The target was a DUF3892 domain-containing protein from Microbacterium.

Target sequence: MTLQVMAVRKDHDGNITHLRGAGWEATIERVIGDIDAGRYRYIVLVGGQAADVFVAPATTYWKQHLRTTADTTTRNTLDALPLFSSKDV

Starting binder: LERLLDRLERLIDRLERLVAAGSSAEAFPAIRQVRDAAWEAYGRIHARLEALGGDDSREVRRARRRRDRLYQRLARLIVAFQSLVFRIAQNQ

The predicted pose of the binder on its target:
Amino acid sequence: MTLQVMAVRKDHDGNITHLRGAGWEATIERVIGDIDAGRYRYIVLVGGQAADVFVAPATTYWKQHLRTTADTTTRNTLDALPLFSSKDV
Amino acid sequence: LERLLDRLERLIDRLERLVAAGSSAEAFPAIRQVRDAAWEAYGRIHARLEALGGDDSREVRRARRRRDRLYQRLARLIVAFQSLVFRIAQNQ
Repeated sequence: MTLQVMAVRKDHDGNITHLRGAGWEATIERVIGDIDAGRYRYIVLVGGQAADVFVAPATTYWKQHLRTTADTTTRNTLDALPLFSSKDV
Repeated sequence: LERLLDRLERLIDRLERLVAAGSSAEAFPAIRQVRDAAWEAYGRIHARLEALGGDDSREVRRARRRRDRLYQRLARLIVAFQSLVFRIAQNQ
């Protein structure tokens, strides 16, 4: 089953903590686990085209996180998604 | 780094053959090998970018474009790997 990521929530440092789509919301840890276990495939639409979401390892500067096939080494398309708050307003 | 990506591609091809043959007991070690190789390649791509810093010279921009091409190759390989993991999970 494929889920579309439509919005993200970030902490004060700009790290993505939660992801959201139609009818679902999950922590980034849950999304990473889903991908690693093969439970779901996650995509994001970039200019109307699907880009696959994949798990990226921790580096010196970043915890384990998510990237997409539409990214560059410096640009993360998930960071450009609309933000949402913990309250659904 | 190209040699590491070539190895990663071969490991993914092996995993695909194991999945096609229904060899689940051998698939788990192969999954780990692929993940380890992918994460090593990811680290190498990003370590060189960090060494370049924030300078915006022509030389730095050219190096970033080369790294972006390597990133794209790696991203496609990681997605191919994730598709195989997805297929394994669907066959459970």

All structures and outcomes here were computed from models of the interface, and none was measured.

In trial 1, Gln72Asn + Gln82Arg was likely an improvement. Asn72 gave up hydrogen bonds to the backbone of target Thr69 and Asp71. Arg82 traded contact with target Phe54 and backbone bonds to Val53 and Val55 for a salt bridge with Asp52, despite lying near the target's positive Arg41. The whole binder shifted too, so neither edit could take the credit. This became the template, the running best on which later edits were made.

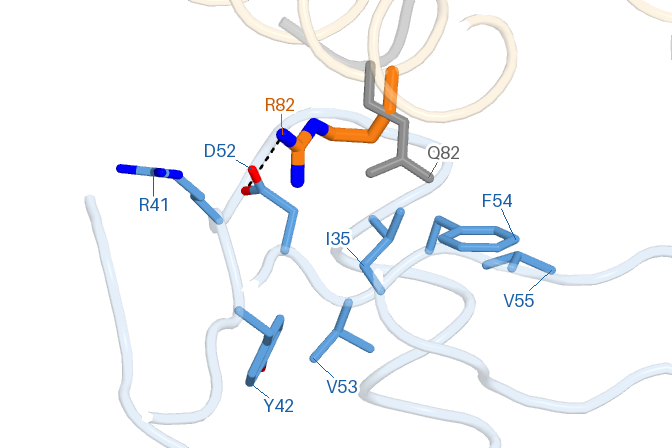
Gln82Arg near target Ile35, Arg41, Asp52 and Phe54, with the old side chain gray, the new one orange and target residues blue. Dashes in these pictures mark polar contacts in a single prediction; a bond that most other predictions lack is treated as absent in the text.

When introduced in trial 2, Phe86Trp + Ala89Ser impaired predicted binding. Both sit on binder helix 3, facing a target loop. Trp86 kept the contact with target Gly38 and added a hydrogen bond to its backbone, while Ser89 only grazed Ala37. These contacts did not explain the loss.

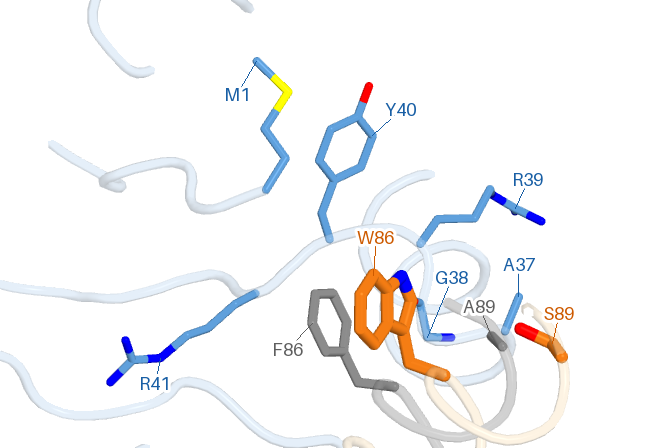
Phe86Trp + Ala89Ser beside target Ala37, Gly38 and Tyr40.

The modelled effect of Trp39Tyr + Glu40Gln + Arg82Glu in trial 3 was much weaker target engagement. The variant could not be placed reliably. On helix 2, Trp39 had lain against target Ala56, Pro57, Thr59, Trp62 and Arg67, and Glu40 had hydrogen-bonded to Thr60. Glu82 also put a negative charge where arginine had paired with target Asp52. Any of the three could have been responsible.

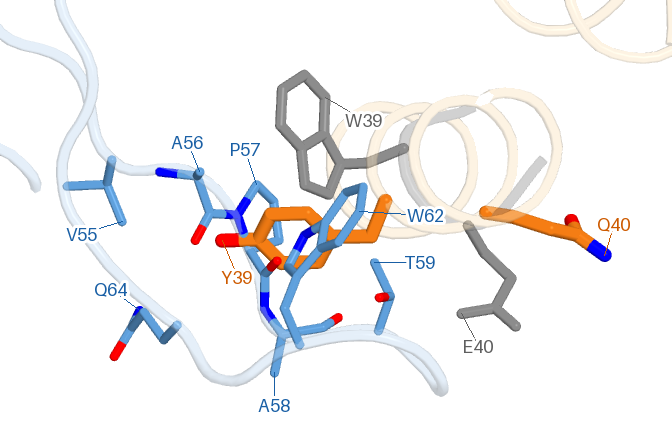
Trp39Tyr + Glu40Gln laid onto the earlier design's pose, near target Pro57, Thr59 and Trp62.

Trial 4, Asp36Asn + Ala75Val, was likely a step forward. Asn36 stayed against target Pro57 while shedding a charge. Val75 kept alanine's contact with target Phe54 and also reached Thr69, plausibly filling that space better. Binder Arg32 gained a hydrogen bond to the backbone of target Asp36. Both edits entered the template.

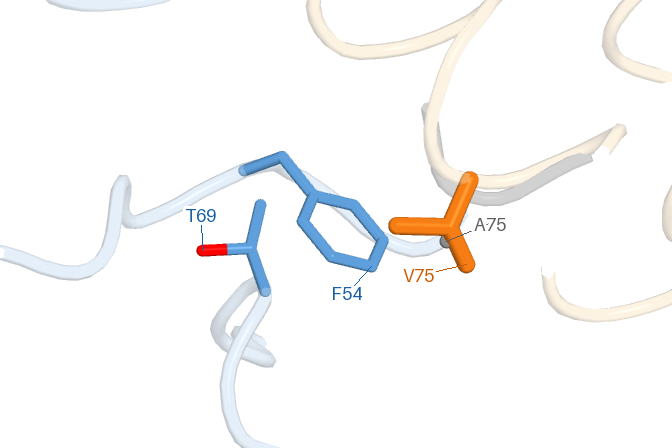
Ala75Val with target Phe54 and Thr69.

Introducing Arg67Gln + Ile78Gln + Ala89Leu in trial 5 severely impaired predicted binding, leaving no trustworthy pose. The original residues had touched target Thr73, Phe54 and Gly38, respectively. A polar glutamine may have been a poor partner for the Phe54 ring, though that edit was not tested alone.

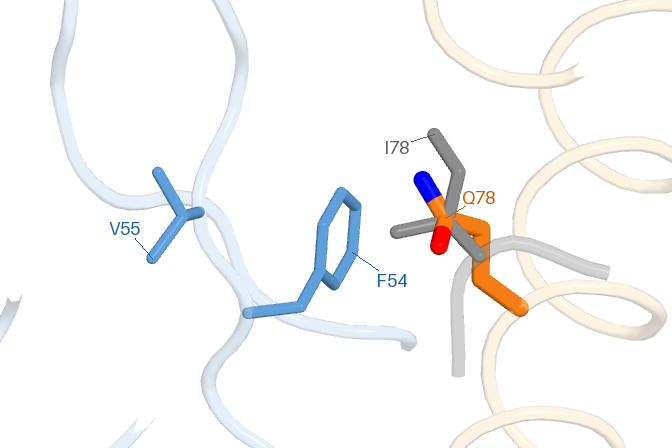
Ile78Gln near target Phe54 and Val55.

With Arg82Ile + Phe86Tyr in trial 6, computed engagement fell far below the template's. Ile82 touched target Ile35 and Phe54 but lost the Asp52 salt bridge. Tyr86 left target Gly38 and Tyr40 for Arg41 and a backbone bond to Met1. Isoleucine cannot form side-chain hydrogen bonds, which may have mattered beside the target's strand.

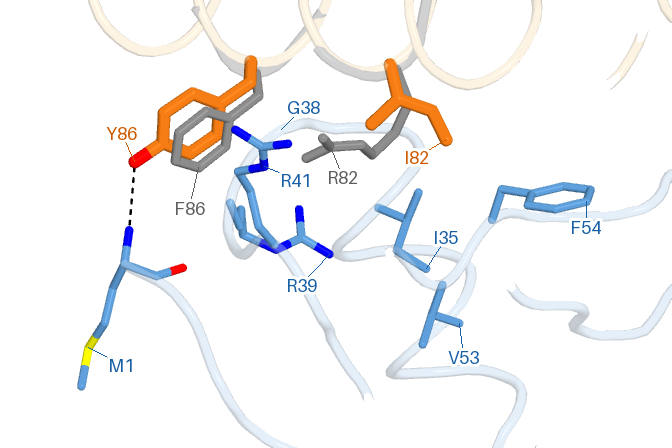
Arg82Ile + Phe86Tyr among target Met1, Ile35, Arg41 and Phe54.

Trial 7, Gly43Ala + Arg82Gln, was likely a major setback. Gln82 exchanged the salt bridge for its original backbone bonds to target Val53 and Val55. Gly43 had grazed target Tyr61 and Trp62, whereas Ala43 brushed Thr59, and binder Arg35 and Asn36 came off target Pro57. The added methyl may have nudged helix 2 out of place.

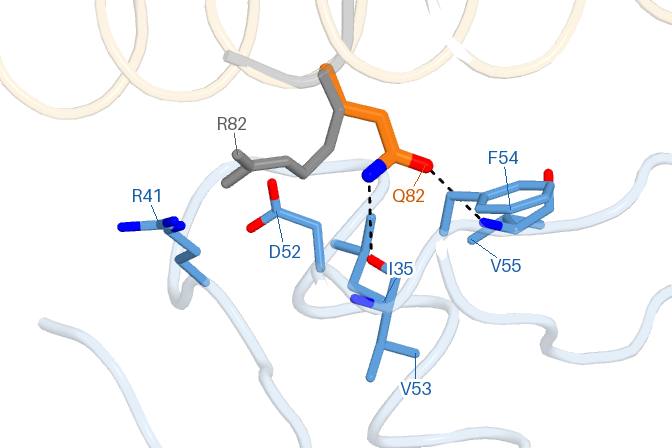
Arg82Gln beside target Asp52, Val53, Phe54 and Val55.

When introduced in trial 8, Val34Gln + Arg44Lys + Arg82Gln improved predicted binding. Position 34 had no lasting target contact either way, and Lys44 rested on target Tyr61 as arginine had. Gln82 again bonded to the backbone of target Val53 and Val55, with no positive charge to oppose Arg41, and binder Trp39 gained target Phe54. Since trial 7 shared Arg82Gln, the comparison pointed to Gly43Ala as the trouble there. All three edits joined the template.

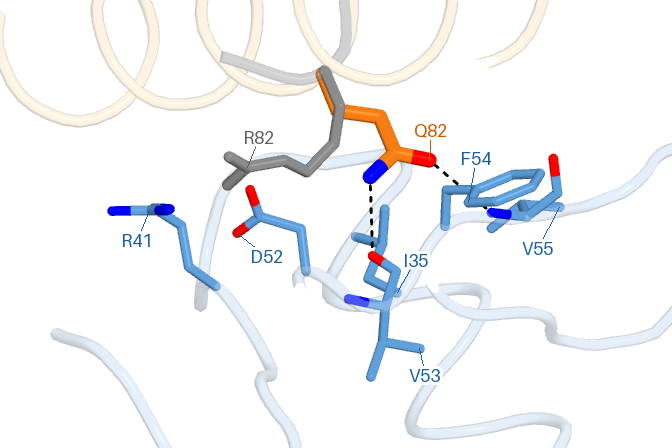
Arg82Gln with target Ile35, Arg41, Val53 and Val55.

Modelled engagement with Arg32Asn + Ala89His in trial 9 was comparable to the template's. Asn32 lost the backbone bond to target Asp36, while His89 added one to Ala37 and reached Arg39. The changes may have cancelled, or both may have mattered little. The template stayed.

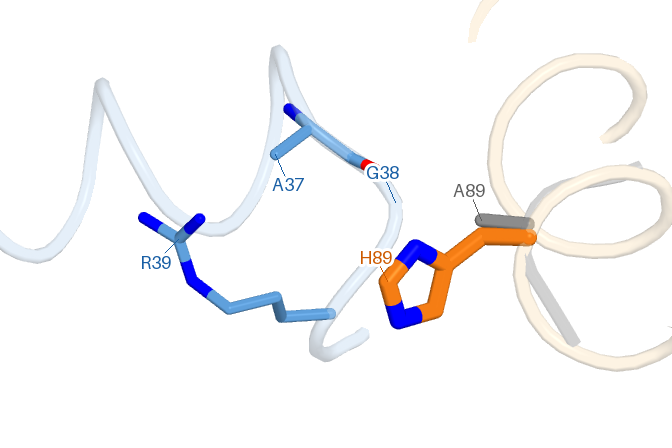
Ala89His by target Ala37, Gly38 and Arg39.

Trial 10, Lys44Tyr + Phe86Leu, was likely a wash. Tyr44 kept the contact with target Tyr61, and Leu86 held Gly38 and Tyr40 while losing Arg41. An aromatic ring seemed unnecessary at binder position 86.

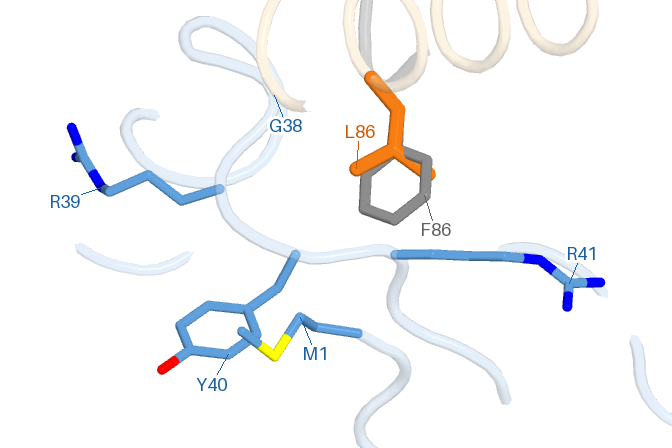
Phe86Leu near target Gly38, Tyr40 and Arg41.

Putting Trp39Val + Tyr42Ser into the template in trial 11 impaired predicted binding. Trp39 had spanned target Phe54, Ala56, Pro57, Thr59, Trp62 and Arg67, but valine reached only Pro57 and Trp62. Ser42 lost tyrosine's contacts with target Trp62 and Thr73. Removing both aromatic side chains probably left this surface poorly covered.

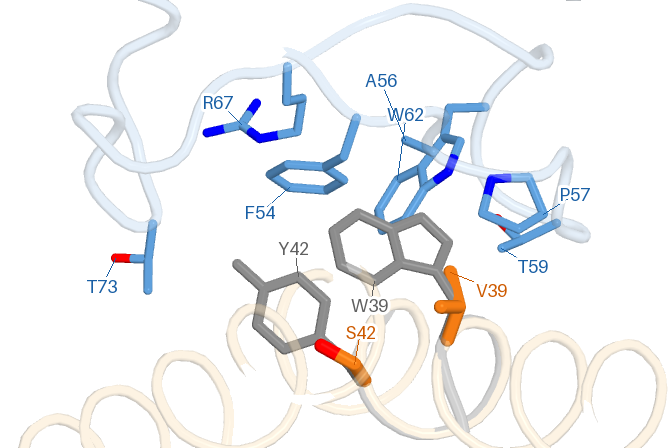
Trp39Val + Tyr42Ser facing target Phe54, Pro57, Trp62 and Thr73.

For Arg35Tyr + Trp39Asp in trial 12, computed engagement was sharply reduced. Tyr35 stayed on target Pro57 and added a backbone bond to Val55, but Asp39 retained only Pro57 and Thr59. A short, charged side chain was presumably a poor substitute for tryptophan on this largely nonpolar patch.

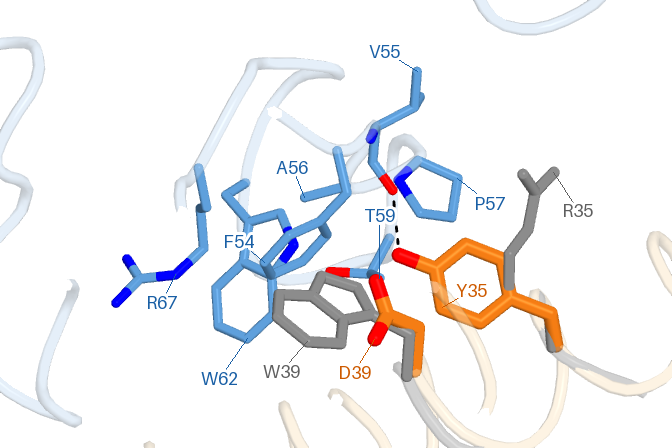
Arg35Tyr + Trp39Asp around target Val55, Pro57, Thr59 and Trp62.

Trial 13, Arg32Lys + Glu40Lys + Ile78Phe, was likely a setback. Lys32 dropped the bond to target Asp36, and Lys40 lost glutamate's hydrogen bonds to the Thr60 side chain and backbone. Phe78 kept target Phe54 and reached Pro57, but binder Trp39 lost Phe54. Either the missing Thr60 bonds or crowding by the new ring could have explained it.

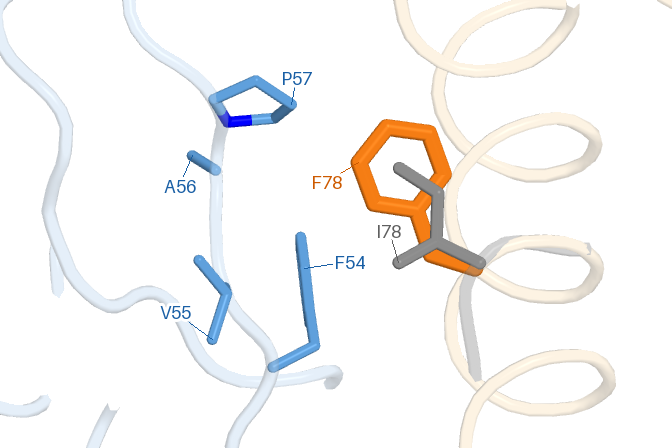
Ile78Phe near target Phe54 and Pro57.

When introduced in trial 14, Lys44Tyr + Ala47Asn had little effect on predicted binding and was not kept. Both positions touched target Tyr61 before and after, suggesting that this contact asked little of side-chain chemistry.

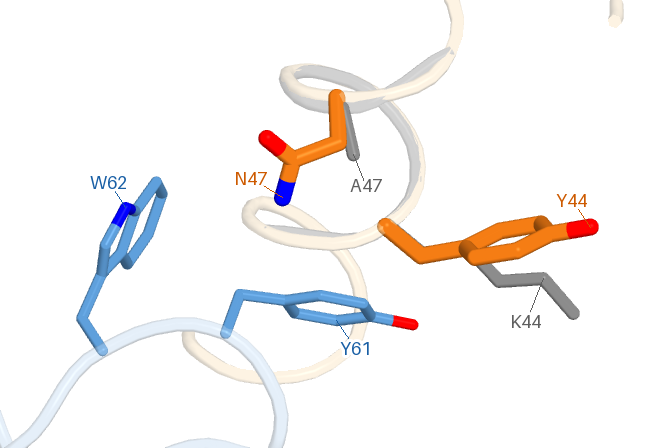
Lys44Tyr + Ala47Asn beside target Tyr61 and Trp62.

In trial 15, Lys44Asn + Ala89Asn left modelled engagement about level with the template's. Asn44 added a hydrogen bond to target Tyr61, and Asn89 one to the Gly38 backbone. At the interface's edges, such bonds may merely have replaced bonds to water.

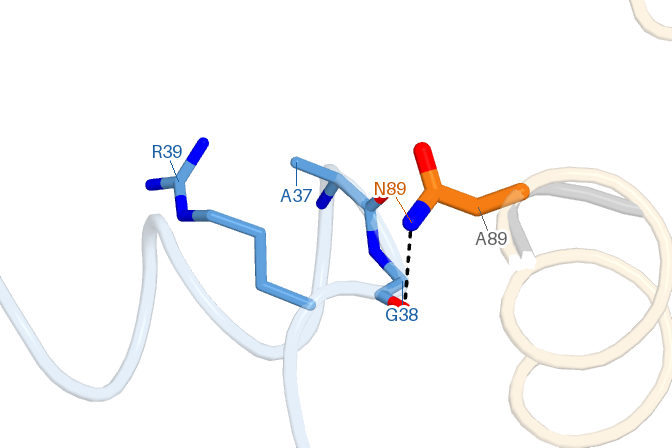
Ala89Asn near target Ala37, Gly38 and Arg39.

Trial 16, Lys44Val + His46Leu + Val85Trp, was likely a large step back. Val44 still touched target Tyr61, but Leu46 lost histidine's contact with Trp62 and its backbone bond to Thr73. Trp85 pressed against target Ala37 and Gly38, which valine had only skimmed, and bonded to that loop's backbone. Binder Tyr42 and Arg67 came off target Thr73. Given the tolerance at 44, the lost histidine or the bulky tryptophan was the likelier cause.

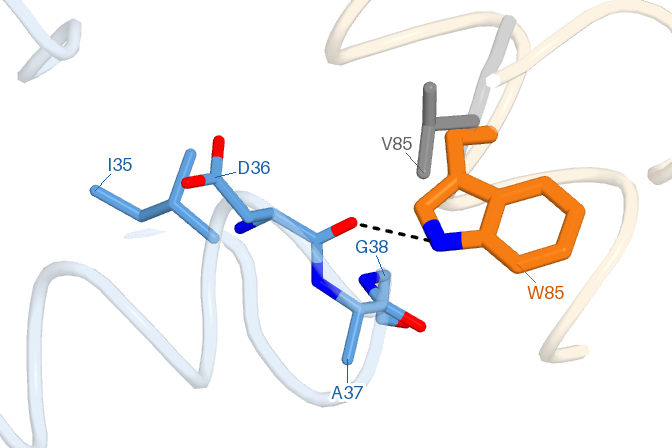
Val85Trp by target Asp36, Ala37 and Gly38.

Introducing Lys44Arg + Phe86Glu in trial 17 made no real difference to predicted binding. Arg44 stayed on target Tyr61, while Glu86 only brushed Met1, Gly38 and Arg41. The phenylalanine's packing apparently contributed little.

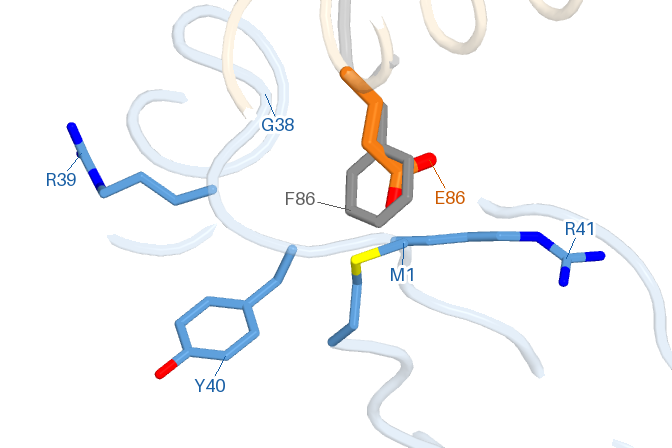
Phe86Glu near target Met1, Gly38 and Arg41.

With Trp39Ser + Gly43Leu + Val75Arg in trial 18, computed engagement dropped steeply. Ser39 kept only target Pro57, Leu43 met Ala58 and Thr59, and Arg75 held Phe54 but lost Thr69. Binder Glu40 also lost its backbone bond to target Thr60. This fitted the earlier results at 39 and 43, though no single edit could be blamed.

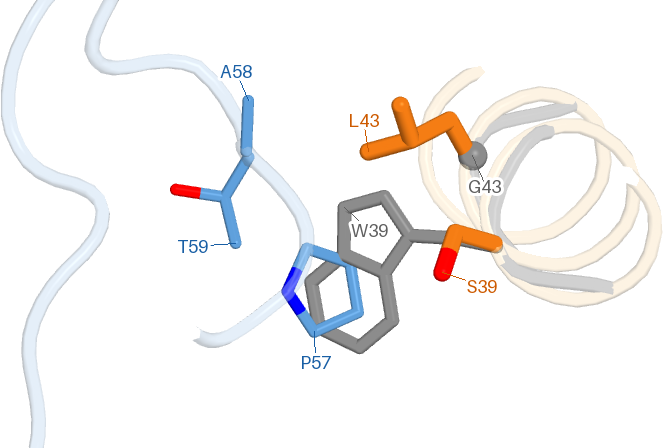
Trp39Ser + Gly43Leu near target Pro57, Ala58 and Thr59, with the old binder laid onto the new pose.

The best design was the template from trial 8, carrying Val34Gln + Asp36Asn + Arg44Lys + Gln72Asn + Ala75Val. It was predicted to bind far better than the start, with a confidently modelled interface.

Final binder: LERLLDRLERLIDRLERLVAAGSSAEAFPAIRQQRNAAWEAYGKIHARLEALGGDDSREVRRARRRRDRLYNRLVRLIVAFQSLVFRIAQNQ

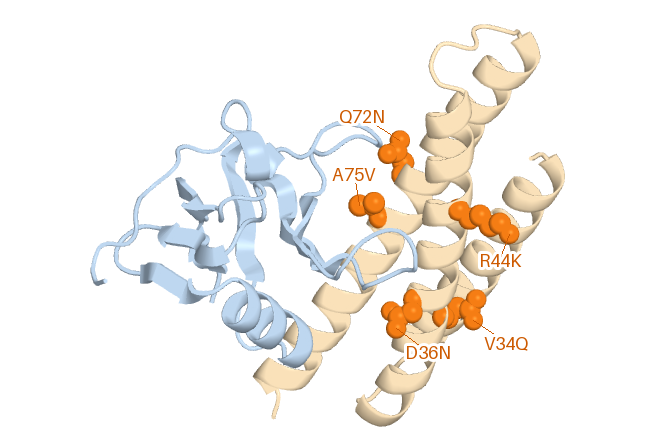
The final complex, with the target pale blue, the binder pale orange and side chains that differ from the start as orange spheres.

Although edits always came in groups, the predictions favored a consistent pattern. On binder helix 2, they favored a large aromatic Trp39 across target Phe54, Pro57 and Trp62, a hydrogen-bond acceptor such as Glu40 at Thr60, and Tyr42 and His46 against Trp62 and Thr73, with glycine kept at 43. On helix 3, they favored medium-sized aliphatic residues, Val75 and Ile78, on target Phe54, and a polar residue at 82, either glutamine bonding to the strand backbone or arginine pairing with Asp52. Binder positions 44, 86 and 89 accepted varied side chains, and extra hydrogen bonds there brought no evident gain. The changes to avoid, on these predictions, were shrinking Trp39, enlarging Gly43 and stripping the polar groups from 40, 46 or 82.